The target is the phosphopantetheine attachment protein from Paenibacillus elgii; the sequence used here may be one domain of it.

Target sequence: MLEERKDIRDSVLQILKEIISVDDAINRDDFLGEHGLDSIKAVSLIVSLEEHFDITFDDGELLFENFSSINNIQEMINKKFEDKSF

Starting binder, a minibinder of 78 residues: SSERERRREARDIVIDFAYRALDKVREGKEEGNAEEVIEEFVEEVREELERRLPGDDRLVERFTRLFRVLLRQVAAAQ

Computed backbone of the complex, before any changes:
Amino acid sequence: MLEERKDIRDSVLQILKEIISVDDAINRDDFLGEHGLDSIKAVSLIVSLEEHFDITFDDGELLFENFSSINNIQEMINKKFEDKSF
Amino acid sequence: SSERERRREARDIVIDFAYRALDKVREGKEEGNAEEVIEEFVEEVREELERRLPGDDRLVERFTRLFRVLLRQVAAAQ
Repeated sequence: MLEERKDIRDSVLQILKEIISVDDAINRDDFLGEHGLDSIKAVSLIVSLEEHFDITFDDGELLFENFSSINNIQEMINKKFEDKSF
Repeated sequence: SSERERRREARDIVIDFAYRALDKVREGKEEGNAEEVIEEFVEEVREELERRLPGDDRLVERFTRLFRVLLRQVAAAQ
């Protein structure tokens, strides 16, 4: 559980580094909008997450607030992995 | 794969149209007609998605909705 969440966090951070200016010191609850994530870059983020984790977010999940922190992104991804397990 | 390539093309189309729309959506917000401007661009992007991805109605619908959400968030920002 903790190791899986750390692996997801590390992958999310690497994807974010390709899109906005963040480094390893960023806190999981920091607001990514203050680090350069806007609505347009969120499209790139969403598509990159879906490709990397082999998941598809539901249309109702495509809200900017769901991708506004590393913690929010991790919870979205965790939910998709739980759904796959069932 | 073919599906992965279609998703990437849809992404690129949405991003391109979003950059074209930014200034006009912000102007529409100031003039009180942002929703009309948004829907005009939504129709344009949907037509382009349909043209480039014929027969892929689910993907077209998904990315059209993503584009609309994107522009509404632009209109809501300061």

Everything below, structures and outcomes alike, was computed by a model; no binding was measured.

## Variant 1: positions 62 and 73

The first variant carried two mutations in helix 3 of the binder: lysine in place of Arg62 and serine in place of Gln73. Predicted binding was unchanged, so the parent sequence stayed as it was.

In the parent, the binder's Arg62 formed salt bridges with the target's Glu50 and Asp59, and its side chain hydrogen-bonded to the backbone of the target's Phe57. Lysine kept only the salt bridge with Glu50. At position 73, glutamine had made slight contact with the target's Leu63 and Phe64, while serine rested more firmly against Phe64. Lysine preserves the positive charge of arginine, which may be why the loss of the other two interactions cost so little in the prediction.

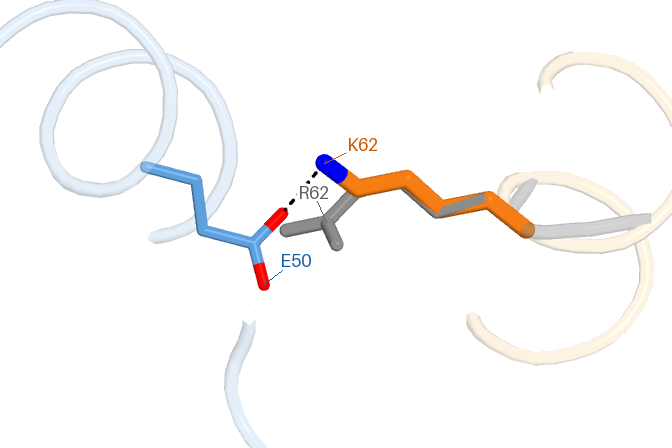
Lysine (orange) in place of the binder's Arg62 (gray), with the target's Glu50 in blue. These views use one predicted model apiece and draw its polar contacts as dashes; the description keeps to bonds found in a majority of the models.

## Variant 2: positions 14 and 62

Next came threonine in place of Val14, in helix 1, together with glutamine in place of Arg62. This variant was a poorer predicted binder, and the parent sequence was kept.

Val14 had only brushed the target's Val43, whereas Arg62 held the salt bridges with Glu50 and Asp59 and the hydrogen bond to the backbone of Phe57. The model did not settle on a reliable placement for the variant, so its new contacts cannot be read. Glutamine is polar but uncharged, so it cannot form a salt bridge with either acidic residue. That loss probably contributed, though threonine at position 14 may have played a part too.

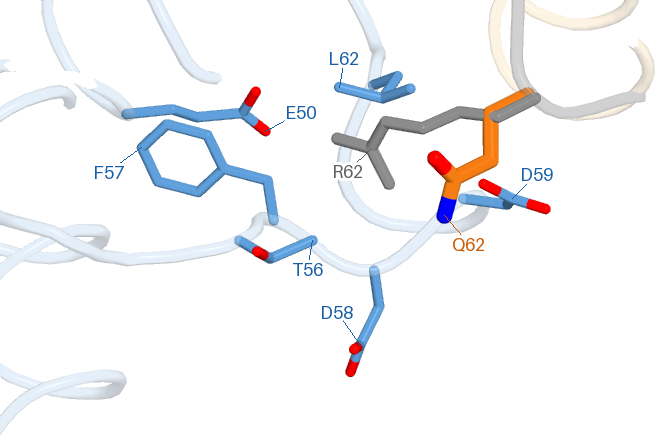
Glutamine in place of the binder's Arg62, shown with the target's Glu50, Thr56, Phe57, Asp58, Asp59 and Leu62.

## Variant 3: positions 43 and 73

Arginine in place of Glu43, in helix 2, was combined with serine in place of Gln73. Predicted affinity neither rose nor fell, and the parent sequence carried on unaltered.

Position 43 had no lasting contact with the target before or after the mutation, even though its charge was reversed. Serine at position 73 gave up the light touches on the target's Leu63 and Phe64 and formed a hydrogen bond with the target's Ser39 instead. A residue that does not reach the target would be expected to have little direct influence, and the exchange at position 73 appears to have been roughly even.

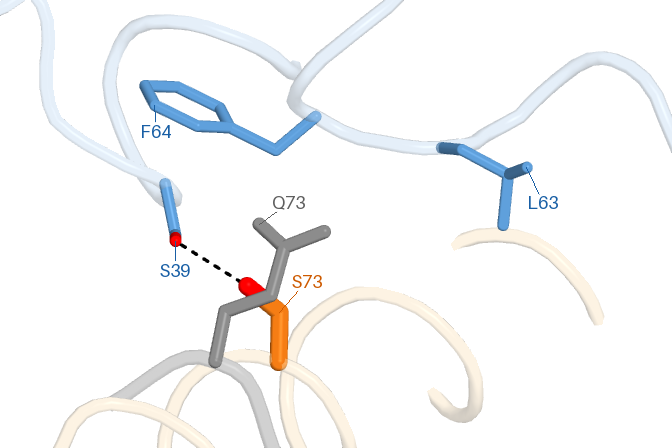
Serine in place of the binder's Gln73, near the target's Ser39, Leu63 and Phe64.

## Variant 4: positions 7 and 73

This variant paired lysine in place of Arg7, in helix 1, with serine in place of Gln73. It was expected to be a stronger binder than the parent, and both mutations were carried forward into a new parent sequence.

Arg7 had made no stable contact with the target. Lys7 formed a salt bridge with the target's Glu50, while Ser73 hydrogen-bonded to Ser39 and packed against Phe64. Both arginine and lysine are positively charged, so the change at position 7 was one of size and shape, not charge. Serine at position 73 had already appeared in two variants that left the prediction level, which hints that lysine mattered more here. No variant tested lysine alone, however, so the credit remains shared.

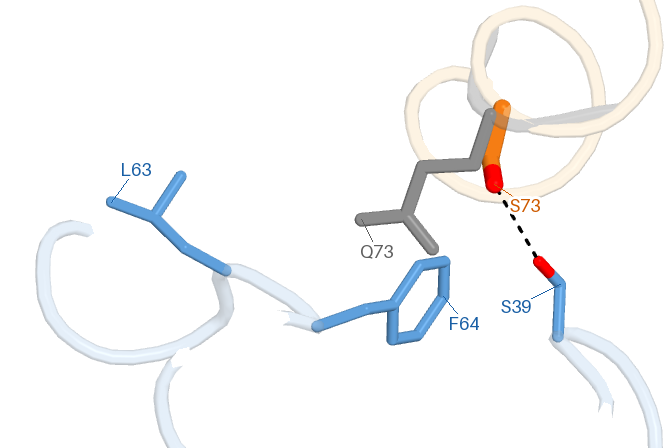
Serine in place of the binder's Gln73, drawn with the target's Ser39, Leu63 and Phe64.

## Variant 5: positions 11 and 66

Here tryptophan in place of Arg11, in helix 1, was joined by methionine in place of Leu66, in helix 3. The pair was predicted to weaken binding greatly, and neither mutation was kept.

In the parent, Arg11 lay against the target's Ser44 and Val47, and Leu66 sat against Val43 and Leu62. Both positions therefore faced the largely nonpolar part of the target surface. With the two mutations, the model gave no trustworthy arrangement of the complex. Tryptophan is much bulkier than most side chains and may have been hard to accommodate, but the two changes were never separated, so either could be responsible.

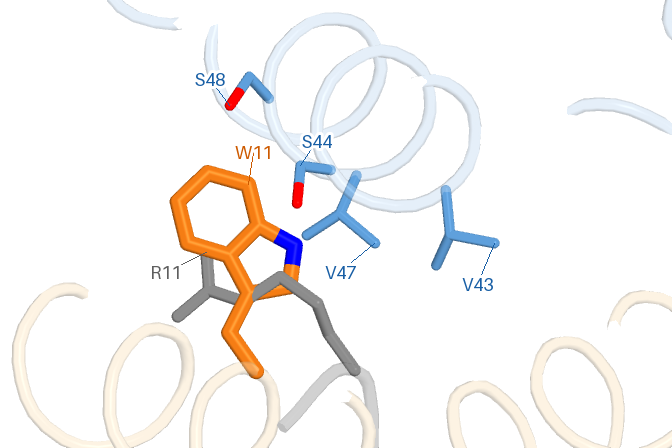
Tryptophan in place of the binder's Arg11, with the target's Val43, Ser44, Val47 and Ser48.

## Variant 6: position 69

A single mutation followed: asparagine in place of Val69, in helix 3. Predicted affinity increased, and asparagine entered the parent sequence.

The contacts say little about why. Valine had lightly touched the target's Leu62 and Phe64; asparagine touched Leu62 and Leu63 just as lightly. The mutation replaced a nonpolar side chain with a polar one of similar size, so polarity is the obvious difference, but the modelled contacts do not show how it helped.

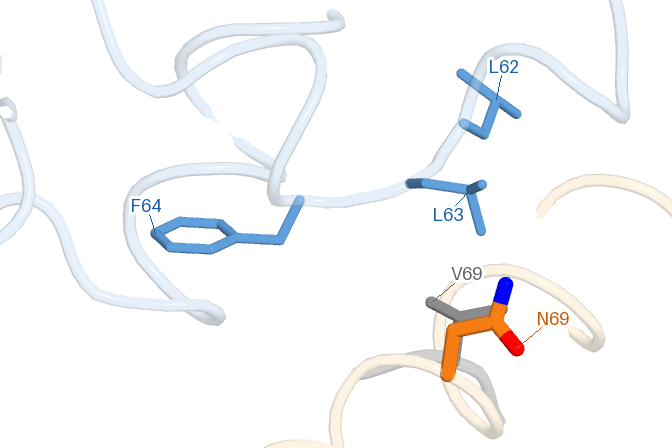
Asparagine in place of the binder's Val69, beside the target's Leu62, Leu63 and Phe64.

## Variant 7: position 65

Valine in place of Arg65, also in helix 3, was the only mutation in this variant. It was a better predicted binder than its parent, and valine was retained.

This outcome runs against a simple count of charges. Arg65 had packed on the target's Asp59 and formed a salt bridge with it; Val65 kept the packing but gave up the salt bridge. Elsewhere, the binder's Glu61 now lay close to Asp59, an unfavorable pairing of like charges. The binder's Arg62 exchanged packing on the target's Leu62 for packing on Thr56, and the binder's Leu66 gained contact with the target's Leu62. These shifts do not clearly account for the improvement. They do show that a visible salt bridge is no guarantee that a residue is the best choice in the prediction.

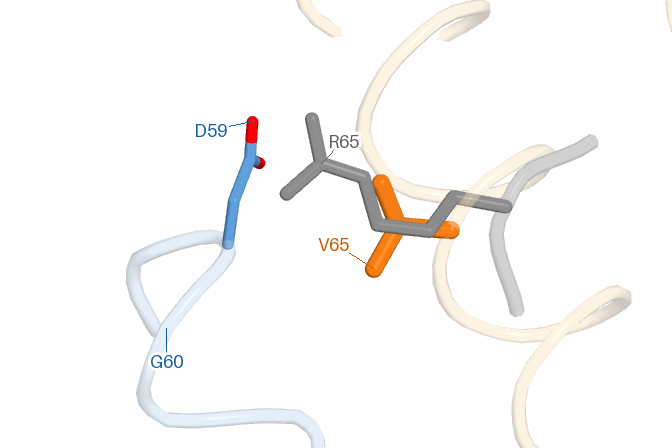
Valine in place of the binder's Arg65, near the target's Asp59 and Gly60.

## Variant 8: positions 18 and 61

The mutations here were leucine in place of Ala18, in helix 1, and arginine in place of Glu61, in helix 3. Together they were predicted to strengthen binding, and both passed into the parent sequence.

Ala18 had packed on the target's Ile40, and the larger Leu18 did the same. The change at position 61 was more striking: the glutamate sitting near the target's Asp59 gave way to an arginine that packed on Asp59 and formed a salt bridge with it. Around them, Arg11 gained contact with Val43, the binder's Leu66 with Ile46, and Asn69 with Leu63, while the binder's Leu70 lost its packing on Ile40. Replacing repulsion with attraction at Asp59 is a likely contributor, but the extra nonpolar bulk at position 18 may also have helped, and the two were not tested apart.

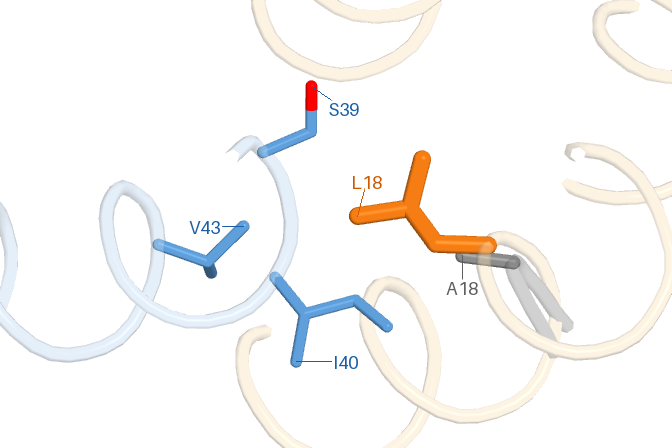
Leucine in place of the binder's Ala18, with the target's Ser39, Ile40 and Val43.

## Variant 9: positions 62 and 74

Serine in place of Arg62 was tried along with isoleucine in place of Val74, both in helix 3. The variant was expected to be a weaker binder, so the parent sequence was left alone.

Arg62 had formed a salt bridge with the target's Glu50, packed on Thr56 and hydrogen-bonded to the backbone of Phe57. Serine offered only a hydrogen bond to Asp59. Ile74 did pack on the target's Ser39, which Val74 had merely grazed. Other contacts disappeared as well: Lys7 with Val47, the binder's Leu22 with Ile40, and the salt bridge between the binder's Arg58 and the target's Asp58. The loss of a long, positively charged side chain at position 62 probably outweighed the gain at position 74, though the pair was not split.

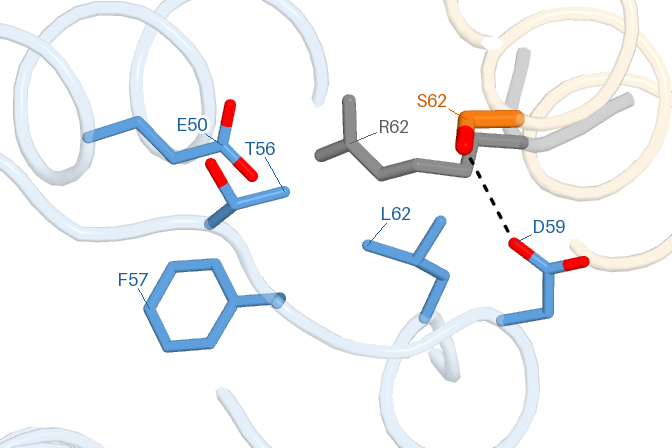
Serine in place of the binder's Arg62, with the target's Glu50, Thr56, Phe57, Asp59 and Leu62.

## Variant 10: position 19

Phenylalanine in place of Tyr19, in helix 1, was tested alone. Predicted binding held level, and tyrosine stayed in the parent sequence.

Both side chains packed on the target's Ile40. They share an aromatic ring and differ by one hydroxyl group, so the ring's nonpolar contact appears to be what counts here, with the hydroxyl adding little.

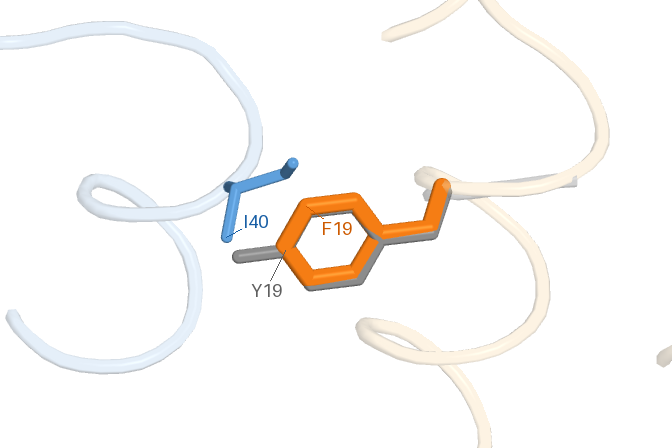
Phenylalanine in place of the binder's Tyr19, against the target's Ile40.

## Variant 11: positions 11 and 77

Alanine in place of Arg11 was combined with glutamate in place of Ala77, in a loop near the end of the binder. The variant was predicted to bind about as well as its parent, which was not replaced.

Arg11 had packed on the target's Val43 and Val47; alanine scarcely reached either. Position 77 had no lasting contact in either form. Val14 lost its packing on Val43, while Ser73 gained packing on Phe64. The contact made by Arg11 thus seems to be expendable in the model, unless an effect of Glu77 masked its loss.

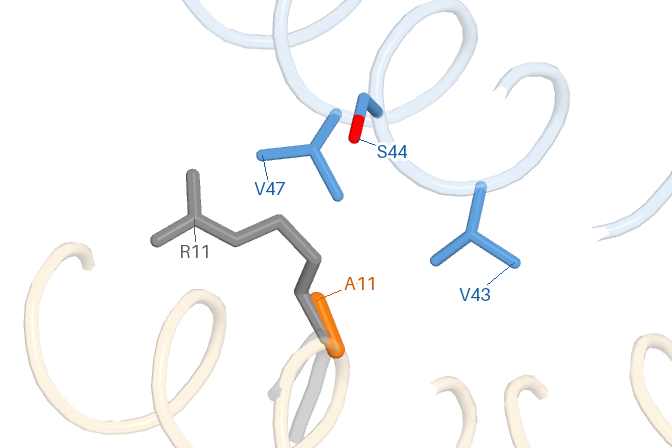
Alanine in place of the binder's Arg11, with the target's Val43, Ser44 and Val47.

## Variant 12: positions 14 and 69

Two leucines were introduced, one in place of Val14 and one in place of Asn69. Predicted affinity decreased sharply, and the parent sequence was retained.

Leu14 still packed on the target's Val43, as valine had. Asn69, by this stage, was hydrogen-bonded through its side chain to the backbone of the target's Leu62 and packed on Leu63; Leu69 only packed on Leu62. Arg11 gained contact with Ser44, but Lys7 lost Val47, the binder's Arg58 lost its salt bridge with Asp58, and Arg61 lost its packing on Asp59. A nonpolar leucine side chain cannot replace asparagine's hydrogen bond, which may explain part of the fall. The larger residue at position 14 cannot be ruled out as another cause.

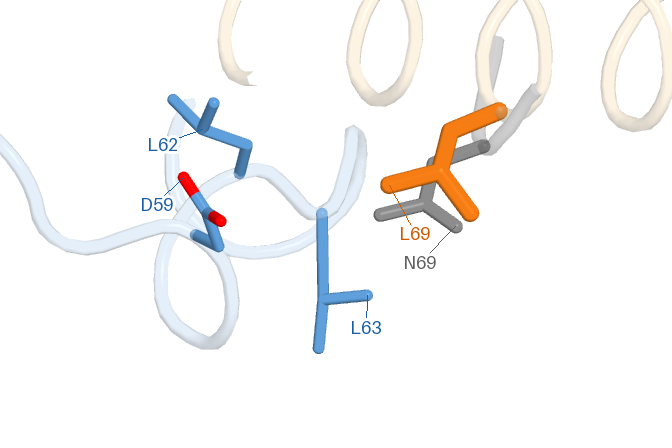
Leucine in place of the binder's Asn69, near the target's Asp59, Leu62 and Leu63.

## Variant 13: position 22

Histidine in place of Leu22, towards the end of helix 1, was the sole mutation. It left predicted binding unchanged, and the parent sequence kept its leucine.

Leu22 had packed on the target's Ile40, and histidine made no stable contact at all. Meanwhile, the backbone of the binder's Leu70 gained a hydrogen bond to the target's Ser39. The packing of Leu22 therefore seems to contribute little, or its loss was offset elsewhere.

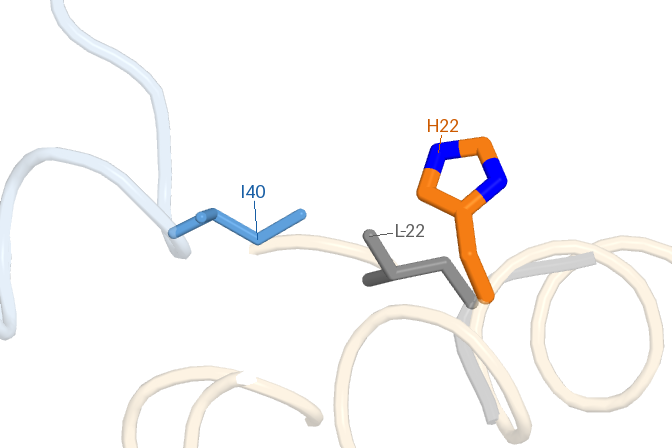
Histidine in place of the binder's Leu22, with the target's Ile40.

## Variant 14: positions 4 and 22

Asparagine in place of Arg4, near the start of helix 1, was paired with valine in place of Leu22. Again the prediction stayed level, and the parent sequence was unchanged.

Arg4 had both packed on the target's Glu51 and formed a salt bridge with it. Asparagine, being uncharged, kept only the packing. Val22, shorter than leucine, lost contact with Ile40, and the backbone of the binder's Leu70 once more hydrogen-bonded to Ser39. The salt bridge of Arg4 may be partly redundant, since the parent's Arg8 also pairs with Glu51.

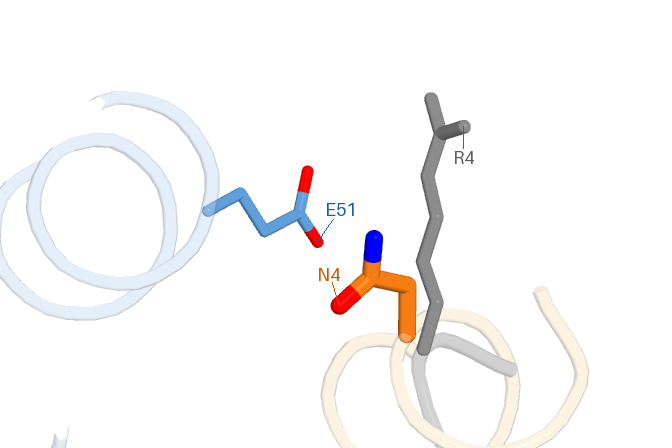
Asparagine in place of the binder's Arg4, beside the target's Glu51.

## Variant 15: position 66

Isoleucine in place of Leu66 was examined by itself. It was a poorer predicted binder, and leucine remained in the parent sequence.

Leu66 had packed on the target's Val43, Ile46 and Leu62; isoleucine kept the last two but lost Val43. The binder's Leu70 gained packing on Ala42 and a backbone hydrogen bond to Ser39, and Ser73 also hydrogen-bonded to Ser39. Against these gains, Lys7 lost Val47, the binder's Arg58 lost its salt bridge with Asp58, and Arg61 lost its packing on Asp59. Leucine and isoleucine are equally nonpolar and equal in size, so the difference probably lies in the shape of the side chain.

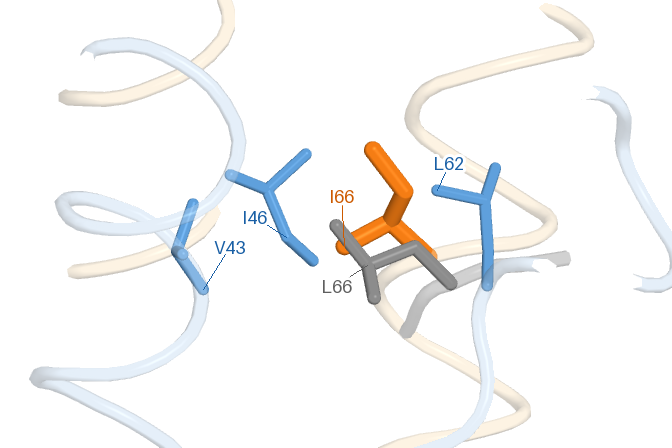
Isoleucine in place of the binder's Leu66, with the target's Val43, Ile46 and Leu62.

## Variant 16: position 69

Valine in place of Asn69 restored the residue originally found at this position. It was predicted to weaken binding greatly, and asparagine was kept.

Valine still packed on the target's Leu63 but lost the side-chain hydrogen bond to the backbone of Leu62. The binder's Leu70 gained packing on Val43, and Ser73 a hydrogen bond to Ser39; Lys7 lost Val47, the binder's Leu22 lost Ile40, and the binder's Arg58 lost its salt bridge with Asp58. With no other mutation present, the drop can be assigned to position 69, and the missing hydrogen bond is a plausible reason.

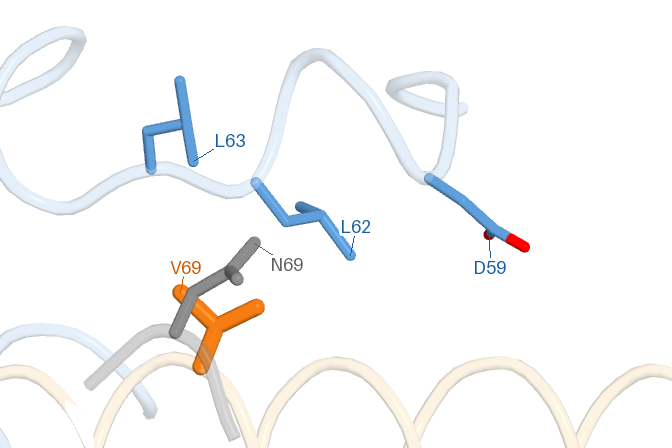
Valine in place of the binder's Asn69, near the target's Asp59, Leu62 and Leu63.

## The final sequence

The best design overall was the parent sequence established by variant 8. It differs from the start by Lys7, Leu18, Arg61, Val65, Asn69 and Ser73, and is predicted to be a far stronger binder than the starting design.

Final binder sequence: SSERERKREARDIVIDFLYRALDKVREGKEEGNAEEVIEEFVEEVREELERRLPGDDRLVRRFTVLFRNLLRSVAAAQ

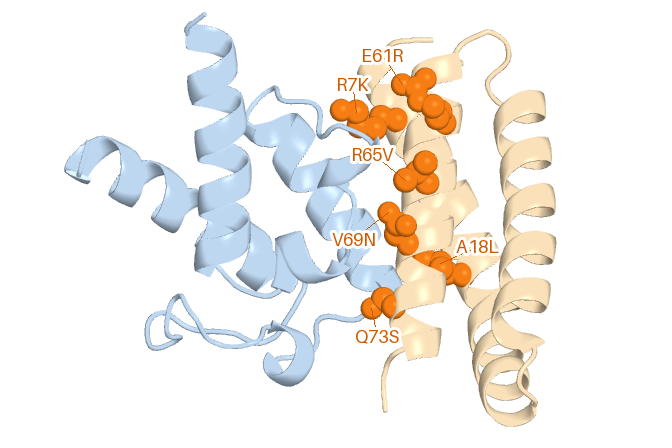
The whole final complex, with the target in pale blue, the binder in pale orange and the side chains that differ from the start as orange spheres.

## What this target wants from a binder

The predictions favor a nonpolar core flanked by positive charge. In helix 1, Ile15, Leu18 and Tyr19 pack on the target's Ile40. An aromatic ring suffices at position 19, and the contact of Leu22 looks dispensable. In helix 3, Leu66 reaches Val43, Ile46 and Leu62, and leucine is favored there over isoleucine; methionine appeared only in a poor pair.

The target's Glu50, Glu51, Asp58 and Asp59 suit positively charged partners. Arginine is the safest choice at position 62: lysine held level in its pair, while uncharged glutamine and serine both appeared in weaker ones. Lysine at position 7 and arginine at position 61 came with gains, though neither was tested alone. Charge is not needed everywhere, since valine outperformed arginine at position 65 and Arg4 could lose its charge without a predicted cost.

Position 69 carries the clearest lesson: asparagine was favored over valine in both directions of exchange, and leucine there was part of a much weaker pair. What to avoid, then, is a nonpolar side chain at position 69, the loss of positive charge at position 62 and, more tentatively, an acidic residue beside Asp59 or tryptophan at position 11, where alanine was tolerated.